Fitting a minibinder to a largely nonpolar face of CmtR

The chemical problem at this site was how to cover a patch of leucine, methionine and alanine side chains without stranding the polar groups around them. The target was CmtR, a cadmium- and lead-sensing transcriptional regulator from Micrococcales, and the binder was a 69-residue miniprotein. All structures and binding effects described here came from calculation, not from experiment.

Target sequence: MLTIASRLDVMNRLGRALADSTRSRIILTLLDHPAYPAELARDLDLTRPNVSNHLACLRDCGIVVSEPEGRRTRYEIADSHLAQALTTLVDATLAVDEDAPCIDPACSLPGCDAAGEGA

Starting binder sequence: SYEFELEGLKAKLEKRDGNYYADITVTDDKGKTRSVTYYLRNSENMSEETAEIALFLLAAIFRYRFLNQ

Predicted complex (target, then binder):
Amino acid sequence: MLTIASRLDVMNRLGRALADSTRSRIILTLLDHPAYPAELARDLDLTRPNVSNHLACLRDCGIVVSEPEGRRTRYEIADSHLAQALTTLVDATLAVDEDAPCIDPACSLPGCDAAGEGA
Amino acid sequence: SYEFELEGLKAKLEKRDGNYYADITVTDDKGKTRSVTYYLRNSENMSEETAEIALFLLAAIFRYRFLNQ
């Protein structure tokens, strides 16, 4: 069983992993189909070592799994429920609570300005 | 409704009008608090398990951004 500090560390690592734009692009590709590092490097215009480092980070955080296929390694999202949840995150829309501050600094709408007046 | 709490993080999942909403509140080590609500579009047929995973992921991302920006 992980300690409270250990669980917070996992949460920090997961948030950092998902906040990266390159890893987000890799995740979007894997949501569509399993992929190989060479394919990802080509599609994202990155080097193979760079892609491999990103994939290792995602694997270490439990987002992706890998399976050897001869000389290649196939990567995919680790679980179908996780894949559906990640897809939902892409479609998530900020809804403003009347008691919550606006987190979009460029927003000037009344609901954003007045912290949760969005109806 | 599902919710969980870690030190400085409160996350709640609630279904309204057939879709899930994710309420997330983070408090930093100086006591500053920030809250957000996300609407999970097209979640009417989403299993509770999937919605709970989405809540966890959203909470992790929001917390990271708040604590590091």
């Amino acid at each position: 069983m992980l300690t409270i500090a250990s669980r917070l560390d996992v949460m920090n690592r997961l948030g950092r992993a998902l906040a990266d734009s390159t890893r987000s692009r890799i995740i979007l590709t894997l949501l569509d189909h399993p992929a190989y590092p060479a394919e990802l490097a080509r599609d994202l215009d990155l080097t193979r070592p760079n892609v491999s480092n990103h994939l290792a980070c995602l694997r270490d955080c439990g987002i992706v799994v890998s399976e050897p296929e001869g000389r290649r390694t196939r990567y995919e999202i680790a679980d179908s429920h996780l894949a559906q949840a990640l897809t939902t995150l892409v479609d998530a829309t900020l809804a403003v609570d009347e008691d919550a501050p606006c987190i979009d600094p460029a927003c000037s709408l009344p609901g954003c300005d007045a912290a949760g007046e969005g109806a | 409704s599902y919710e969980f709490e870690l030190e400085g993080l409160k996350a709640k999942l609630e279904k309204r009008d057939g879709n899930y909403y994710a309420d997330i509140t983070v408090t930093d080590d100086k006591g500053k608090t920030r809250s957000v609500t996300y609407y999970l579009r097209n979640s009417e047929n989403m299993s509770e398990e999937t919605a709970e995973i989405a809540l966890f992921l959203l909470a992790a991302i929001f917390r990271y951004r708040f604590l590091n920006q």

In the starting model, the binder's helix lay across two helical stretches of the target, Arg7 to Ala19 and His81 to Leu89. The binder's fourth strand ran beside target residues Thr93 to Ala95. In each round, a script made one or two changes to the best design so far, called the reference.

Round 1 changed Glu49 to His in the binder's helix, which was predicted to be tolerated. Both side chains rested against target His81, so this contact did not appear to need a negative charge. Elsewhere, binder Glu7 settled against target Leu8 while binder Val36 left target Leu94. With no net gain, the starting design remained the reference.

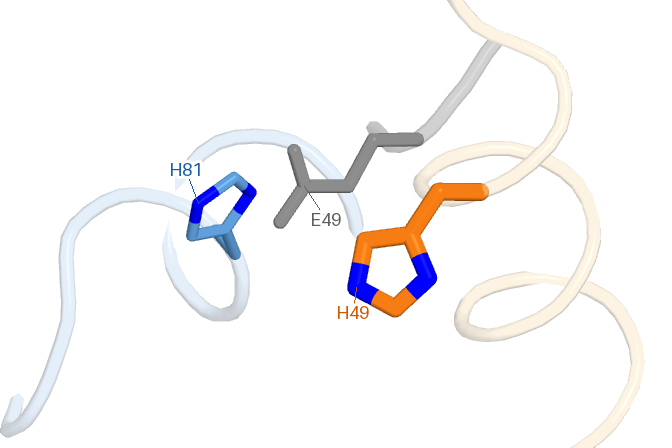
Glu49 to His beside target His81, with the old side chain in gray, the new one in orange and the target's residues in blue. In every panel, a dashed line is a polar contact in that particular model; the text goes by what most predictions agree on, which may be fewer bonds.

Round 2 combined Glu7 to Tyr, in a binder loop, with Tyr38 to Arg, in the fourth strand, and the variant was predicted to bind worse. Glu7 had only grazed target Leu8, whereas Tyr38 had packed against target Leu94. The variant could not be placed reliably on the target. A charged arginine may be a poor partner for that leucine, but either change could have been responsible, and both were dropped.

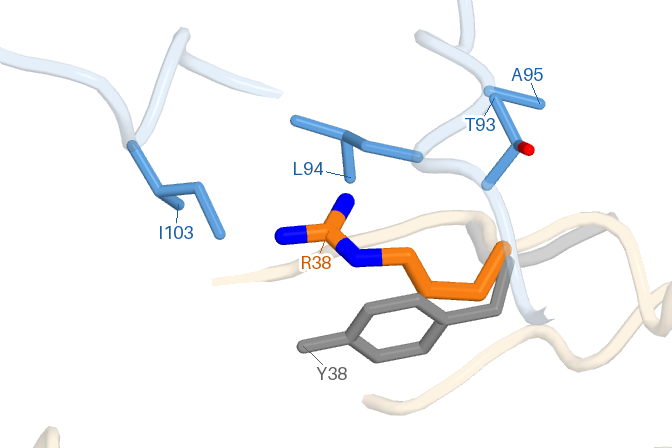
Tyr38 to Arg, laid onto the earlier design's pose, near target Thr93, Leu94, Ala95 and Ile103.

In round 3, Leu57 to Asn and Phe62 to Ile, both in the helix, were together predicted to destabilize the complex. Binder Leu57 had sat among target Leu14, Leu18, Ala85, Leu86 and Leu89, while Phe62 had no consistent partner. No dependable pose emerged, and the pair was rejected. The asparagine was the likelier cause, since burying an amide among hydrocarbons strips it of water without offering replacement hydrogen bonds.

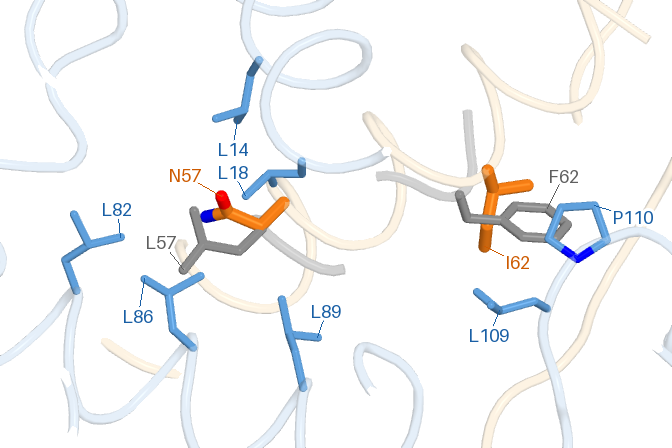
Leu57 to Asn and Phe62 to Ile, with target Leu14, Leu18, Leu82, Leu86, Leu89, Leu109 and Pro110.

Round 4 took Arg63 to Tyr, a change predicted to be damaging. From the binder's helix, the arginine had formed a hydrogen bond with target Asn12. A rigid phenol probably could not reproduce the reach and geometry of the flexible arginine, although the variant's pose was too uncertain to show this. Arg63 stayed.

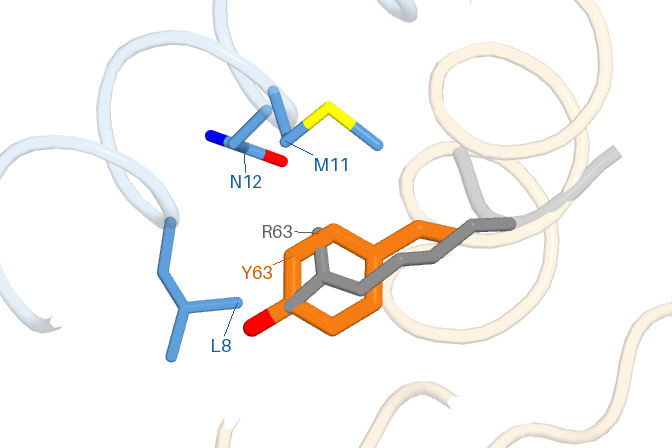
Arg63 to Tyr near target Leu8, Met11 and Asn12.

With Ile53 to His in round 5, the binder was predicted to bind more weakly. The isoleucine, on the helix, had packed against target His81, Leu82 and Ala85, and the histidine merely brushed them. Binder Leu57 also lost target Leu14, though binder Ala54 and Ile61 picked up target Thr88 and Leu89, respectively. A flat, polar ring seemed to fill this spot less well than a branched hydrocarbon, and the change was discarded.

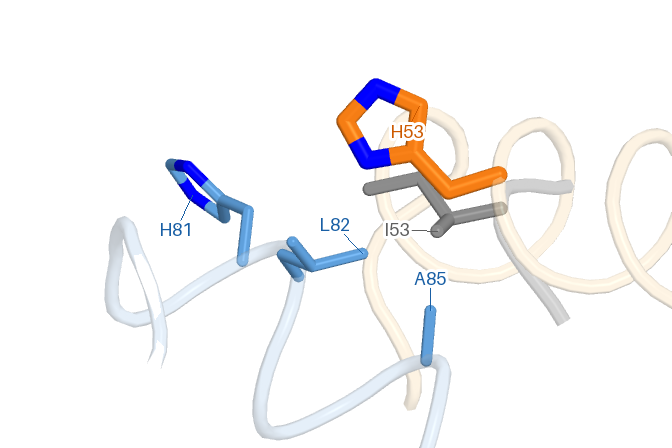
Ile53 to His beside target His81, Leu82 and Ala85.

Round 6 changed Phe62 to Gly and was predicted to leave binding about the same. Neither residue made lasting contact with the target, so this helix position seemed to contribute little to the interface. That strengthened the suspicion against Asn57 in round 3, although Ile62 was never tested alone. The reference was unchanged.

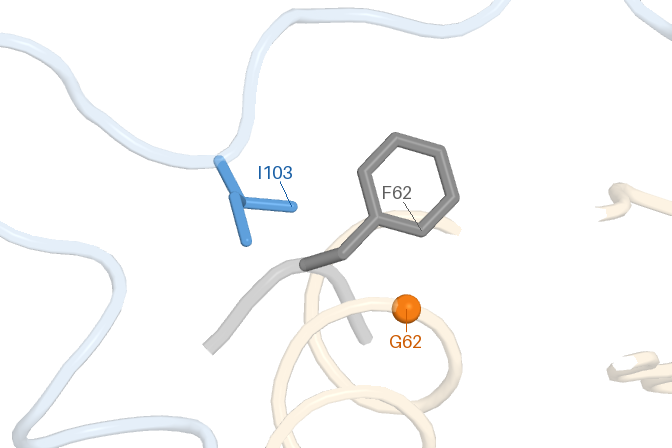
Phe62 to Gly, shown with target Ile103.

Round 7 paired Tyr39 to Phe with Tyr64 to Phe, and the two were predicted to be tolerated. In the fourth strand, binder residue 39 kept its hydrogen bond to target Thr93, which joined backbone to backbone and needed no hydroxyl. On the helix, Phe64 covered target Gly15, Arg16 and Ala19 as the tyrosine had. Binder Arg65 gained a hydrogen bond to the backbone of target Ala19, and binder Val36 lost target Leu94. Both hydroxyls looked dispensable, but the variant was not adopted.

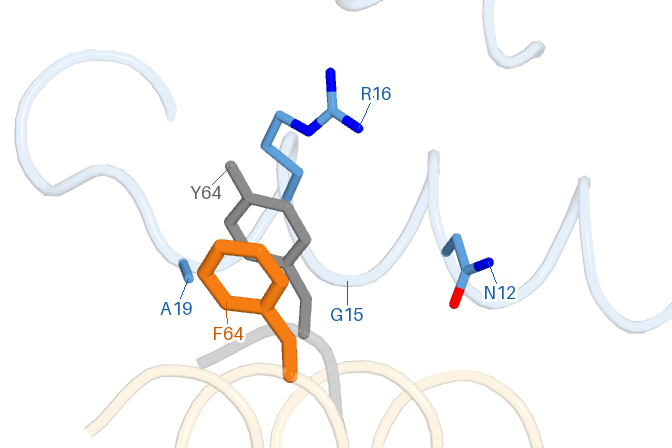
Tyr64 to Phe near target Asn12, Gly15, Arg16 and Ala19.

In round 8, Leu40 to Asn with Leu57 to Met was predicted to bind far worse. Binder Leu40, in the fourth strand, had leaned on target Thr88, and Leu57 had occupied the target's leucine cluster. The variant had no trustworthy pose and was set aside. Asparagine reduced the nonpolar surface at one site, while methionine brought a different shape and more flexibility to the other. Their effects could not be separated.

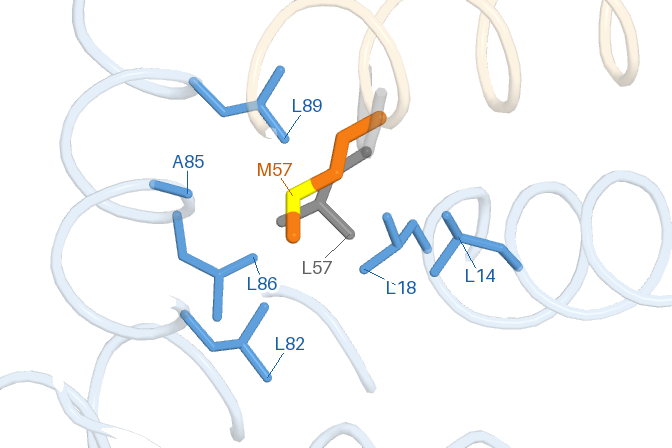
Leu57 to Met among target Leu14, Leu18, Leu82, Ala85, Leu86 and Leu89.

Round 9 changed Tyr64 to Val, which was predicted to destabilize the complex. The contacts with target Gly15, Arg16 and Ala19 could no longer be assessed because the pose was unreliable. Glycine and alanine leave a shallow surface on a helix, which a broad ring can cover and a short valine probably cannot. Valine is also less comfortable within a helix. Tyr64 was retained.

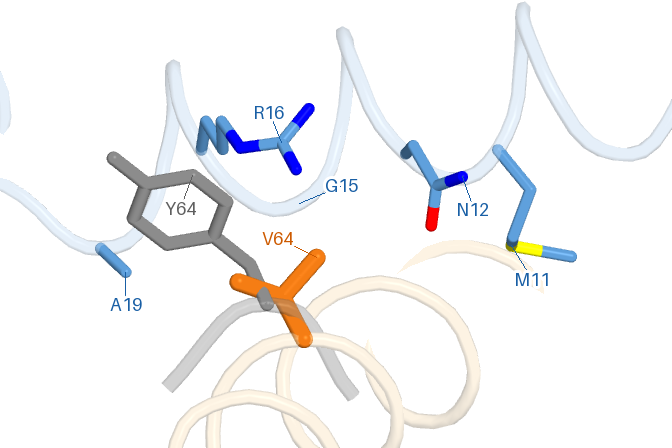
Tyr64 to Val near target Met11, Asn12, Gly15, Arg16 and Ala19.

Round 10 introduced Met46 to Ser and Ser47 to Pro in the loop before the binder's helix, and the pair was predicted to be advantageous. Met46 had packed on target Thr88 and Ser47 had skimmed target His81, yet neither new residue held a steady contact. Binder Ala54 now met target Thr88, while binder Glu49 stopped packing on target His81. These contacts did not explain the gain. Proline may have stiffened the approach to the helix, but neither change was tested alone. This variant became the reference.

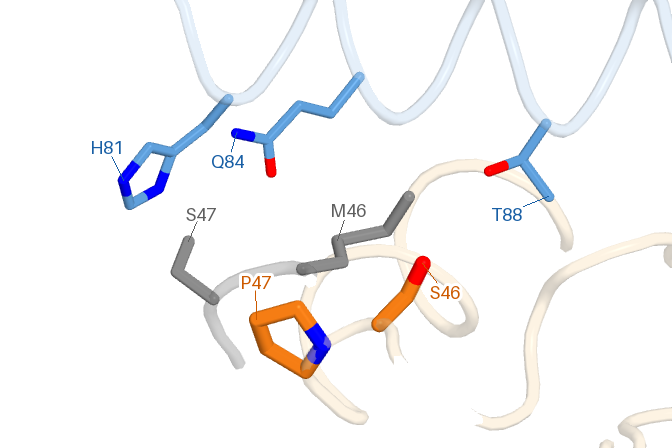
Met46 to Ser and Ser47 to Pro, with target His81, Gln84 and Thr88.

In round 11, Tyr39 to Gln and Ile61 to Leu were predicted to make little difference together. Binder residue 39 lost its backbone hydrogen bond to target Thr93 and only lightly touched target Ala92. On the helix, Leu61 kept the isoleucine's contact with target Leu18 and added Ala19. Binder Leu57 gained target Ala85, and binder Phe56 lost target Val10. Gains and losses may have cancelled, and the reference stood.

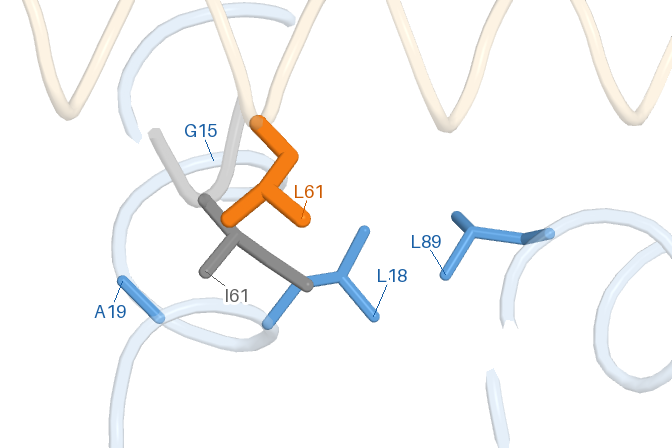
Ile61 to Leu near target Gly15, Leu18, Ala19 and Leu89.

Round 12 changed Thr50 to Ile, early in the helix, and the binder was predicted to bind more tightly. The threonine had hydrogen-bonded to target Gln84 and packed on Gln84 and Ala85. Isoleucine gave up the bond, kept the packing and extended it to target His81, which also gained a hydrogen bond with binder Glu49. The added nonpolar surface was plausibly worth more than a bond that had to compete with water. Ile50 was carried into the new reference.

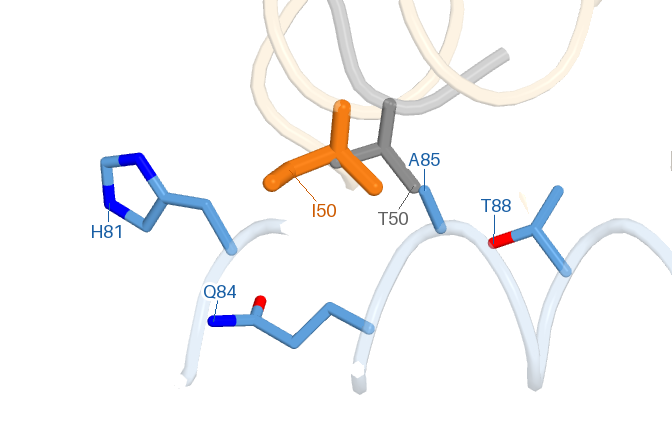
Thr50 to Ile beside target His81, Gln84, Ala85 and Thr88.

Round 13 combined Glu3 to Ser, in the first strand, with Tyr39 to Phe, and the combination was predicted to stabilize the complex. Binder residue 3 had no regular target contact before or after, and Phe39 preserved the backbone bond to target Thr93. Binder Glu49 regained its packing on target His81, while binder Tyr38, Arg41 and Phe56 lost target Ala92, Asp91 and Val10, respectively. The contacts offered no clear explanation, and Phe39 had been part of a neutral pair in round 7, so neither change could be credited alone. Both entered the reference.

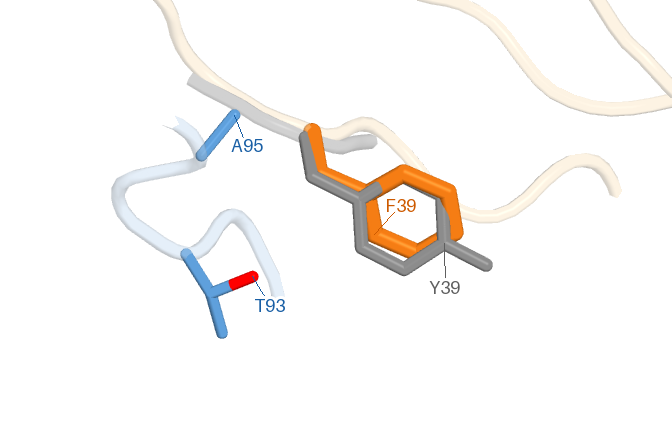
Tyr39 to Phe alongside target Thr93 and Ala95.

In round 14, the loop changes Glu7 to Gln and Pro47 to Leu were predicted to be severely damaging. Binder Gln7 packed on target Leu8 just as the glutamate had, and Leu47 lacked even the proline's faint contact with target His81. Such small differences did not account for so large a loss. Removing the proline's backbone restraint would fit round 10, but the lost charge at position 7 could also have mattered. Neither change was kept.

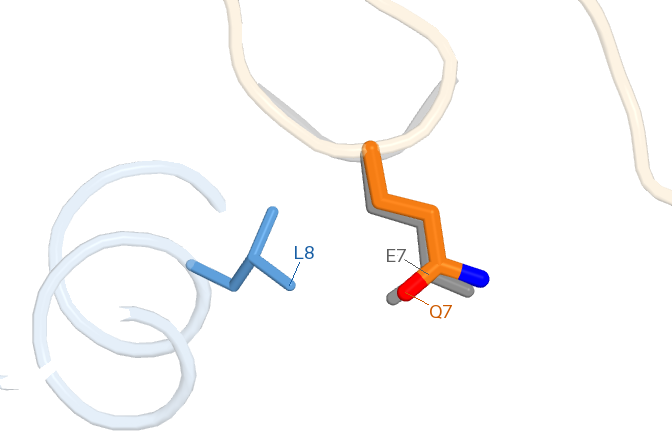
Glu7 to Gln beside target Leu8.

Round 15 took Tyr64 to Lys, and the result was predicted to bind much more weakly. The lysine still lay against target Gly15, Arg16 and Ala19, though binder Glu49 lost its packing on target His81 and binder Arg63 its packing on target Met11. A narrow, positively charged chain probably covered this surface poorly and may have been repelled by target Arg16. Taken with the phenylalanine and valine results, this suggested a preference for an aromatic ring, and the tyrosine remained.

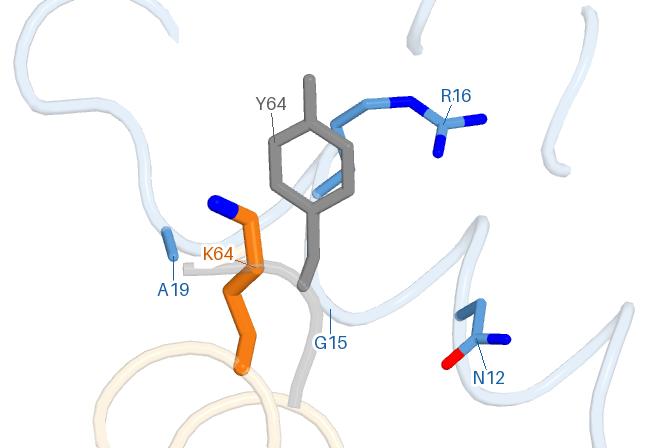
Tyr64 to Lys near target Asn12, Gly15, Arg16 and Ala19.

Round 16 joined Glu5 to Asp, in the first strand, with Ala59 to Trp, in the helix, and the pair was predicted to destabilize the complex greatly. Binder Glu5 had no settled partner, and Ala59 had been just within reach of target Met11. The variant gave no convincing pose and was rejected. The bulky indole may have crowded the interface or the binder's own core, though aspartate also suits strands poorly.

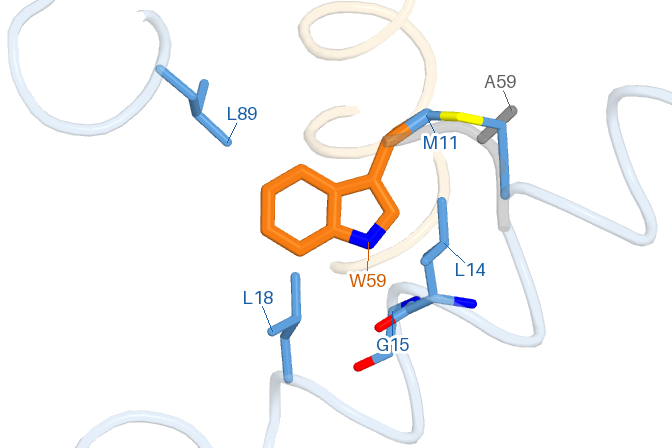
Ala59 to Trp, with target Met11, Leu14, Gly15, Leu18 and Leu89.

The best design overall was the one from round 13, carrying Glu3 to Ser, Tyr39 to Phe, Met46 to Ser, Ser47 to Pro and Thr50 to Ile. It was predicted to bind far better than the starting design, and its interface was modelled with confidence.

Final binder sequence: SYSFELEGLKAKLEKRDGNYYADITVTDDKGKTRSVTYFLRNSENSPEEIAEIALFLLAAIFRYRFLNQ

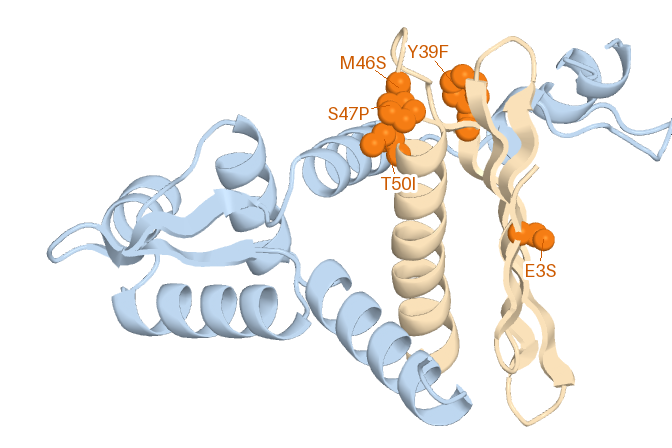
The whole final complex, with the target in pale blue, the binder in pale orange and the side chains that differ from the start as orange spheres.

For this target, the predictions favored a binder helix with a continuous nonpolar face. Isoleucines at binder positions 50 and 53 covered target His81 and Ala85, while binder Leu57, Leu58 and Ile61 engaged the cluster of target Leu18, Leu86 and Leu89. Binder Phe56 and Ala60 met target Met11 and Leu14. At the far end, the models preferred an aromatic ring at position 64, over target Gly15, Arg16 and Ala19, and arginine at position 63 to hydrogen-bond with target Asn12. Beside the helix, the backbones of binder Thr37 and Phe39 paired with target Ala95 and Thr93, flanked by the packing of binder Tyr38 and Leu40.

The predictions also favored the loop containing Ser46 and Pro47, and allowed some latitude at binder positions 39, 49 and 62. They argued against histidine at 53, tyrosine at 63, and a short or positively charged residue at 64. Less certainly, because the evidence came from paired changes, they discouraged replacing Tyr38, Leu40, Pro47 or Leu57, or putting a bulky side chain at position 59.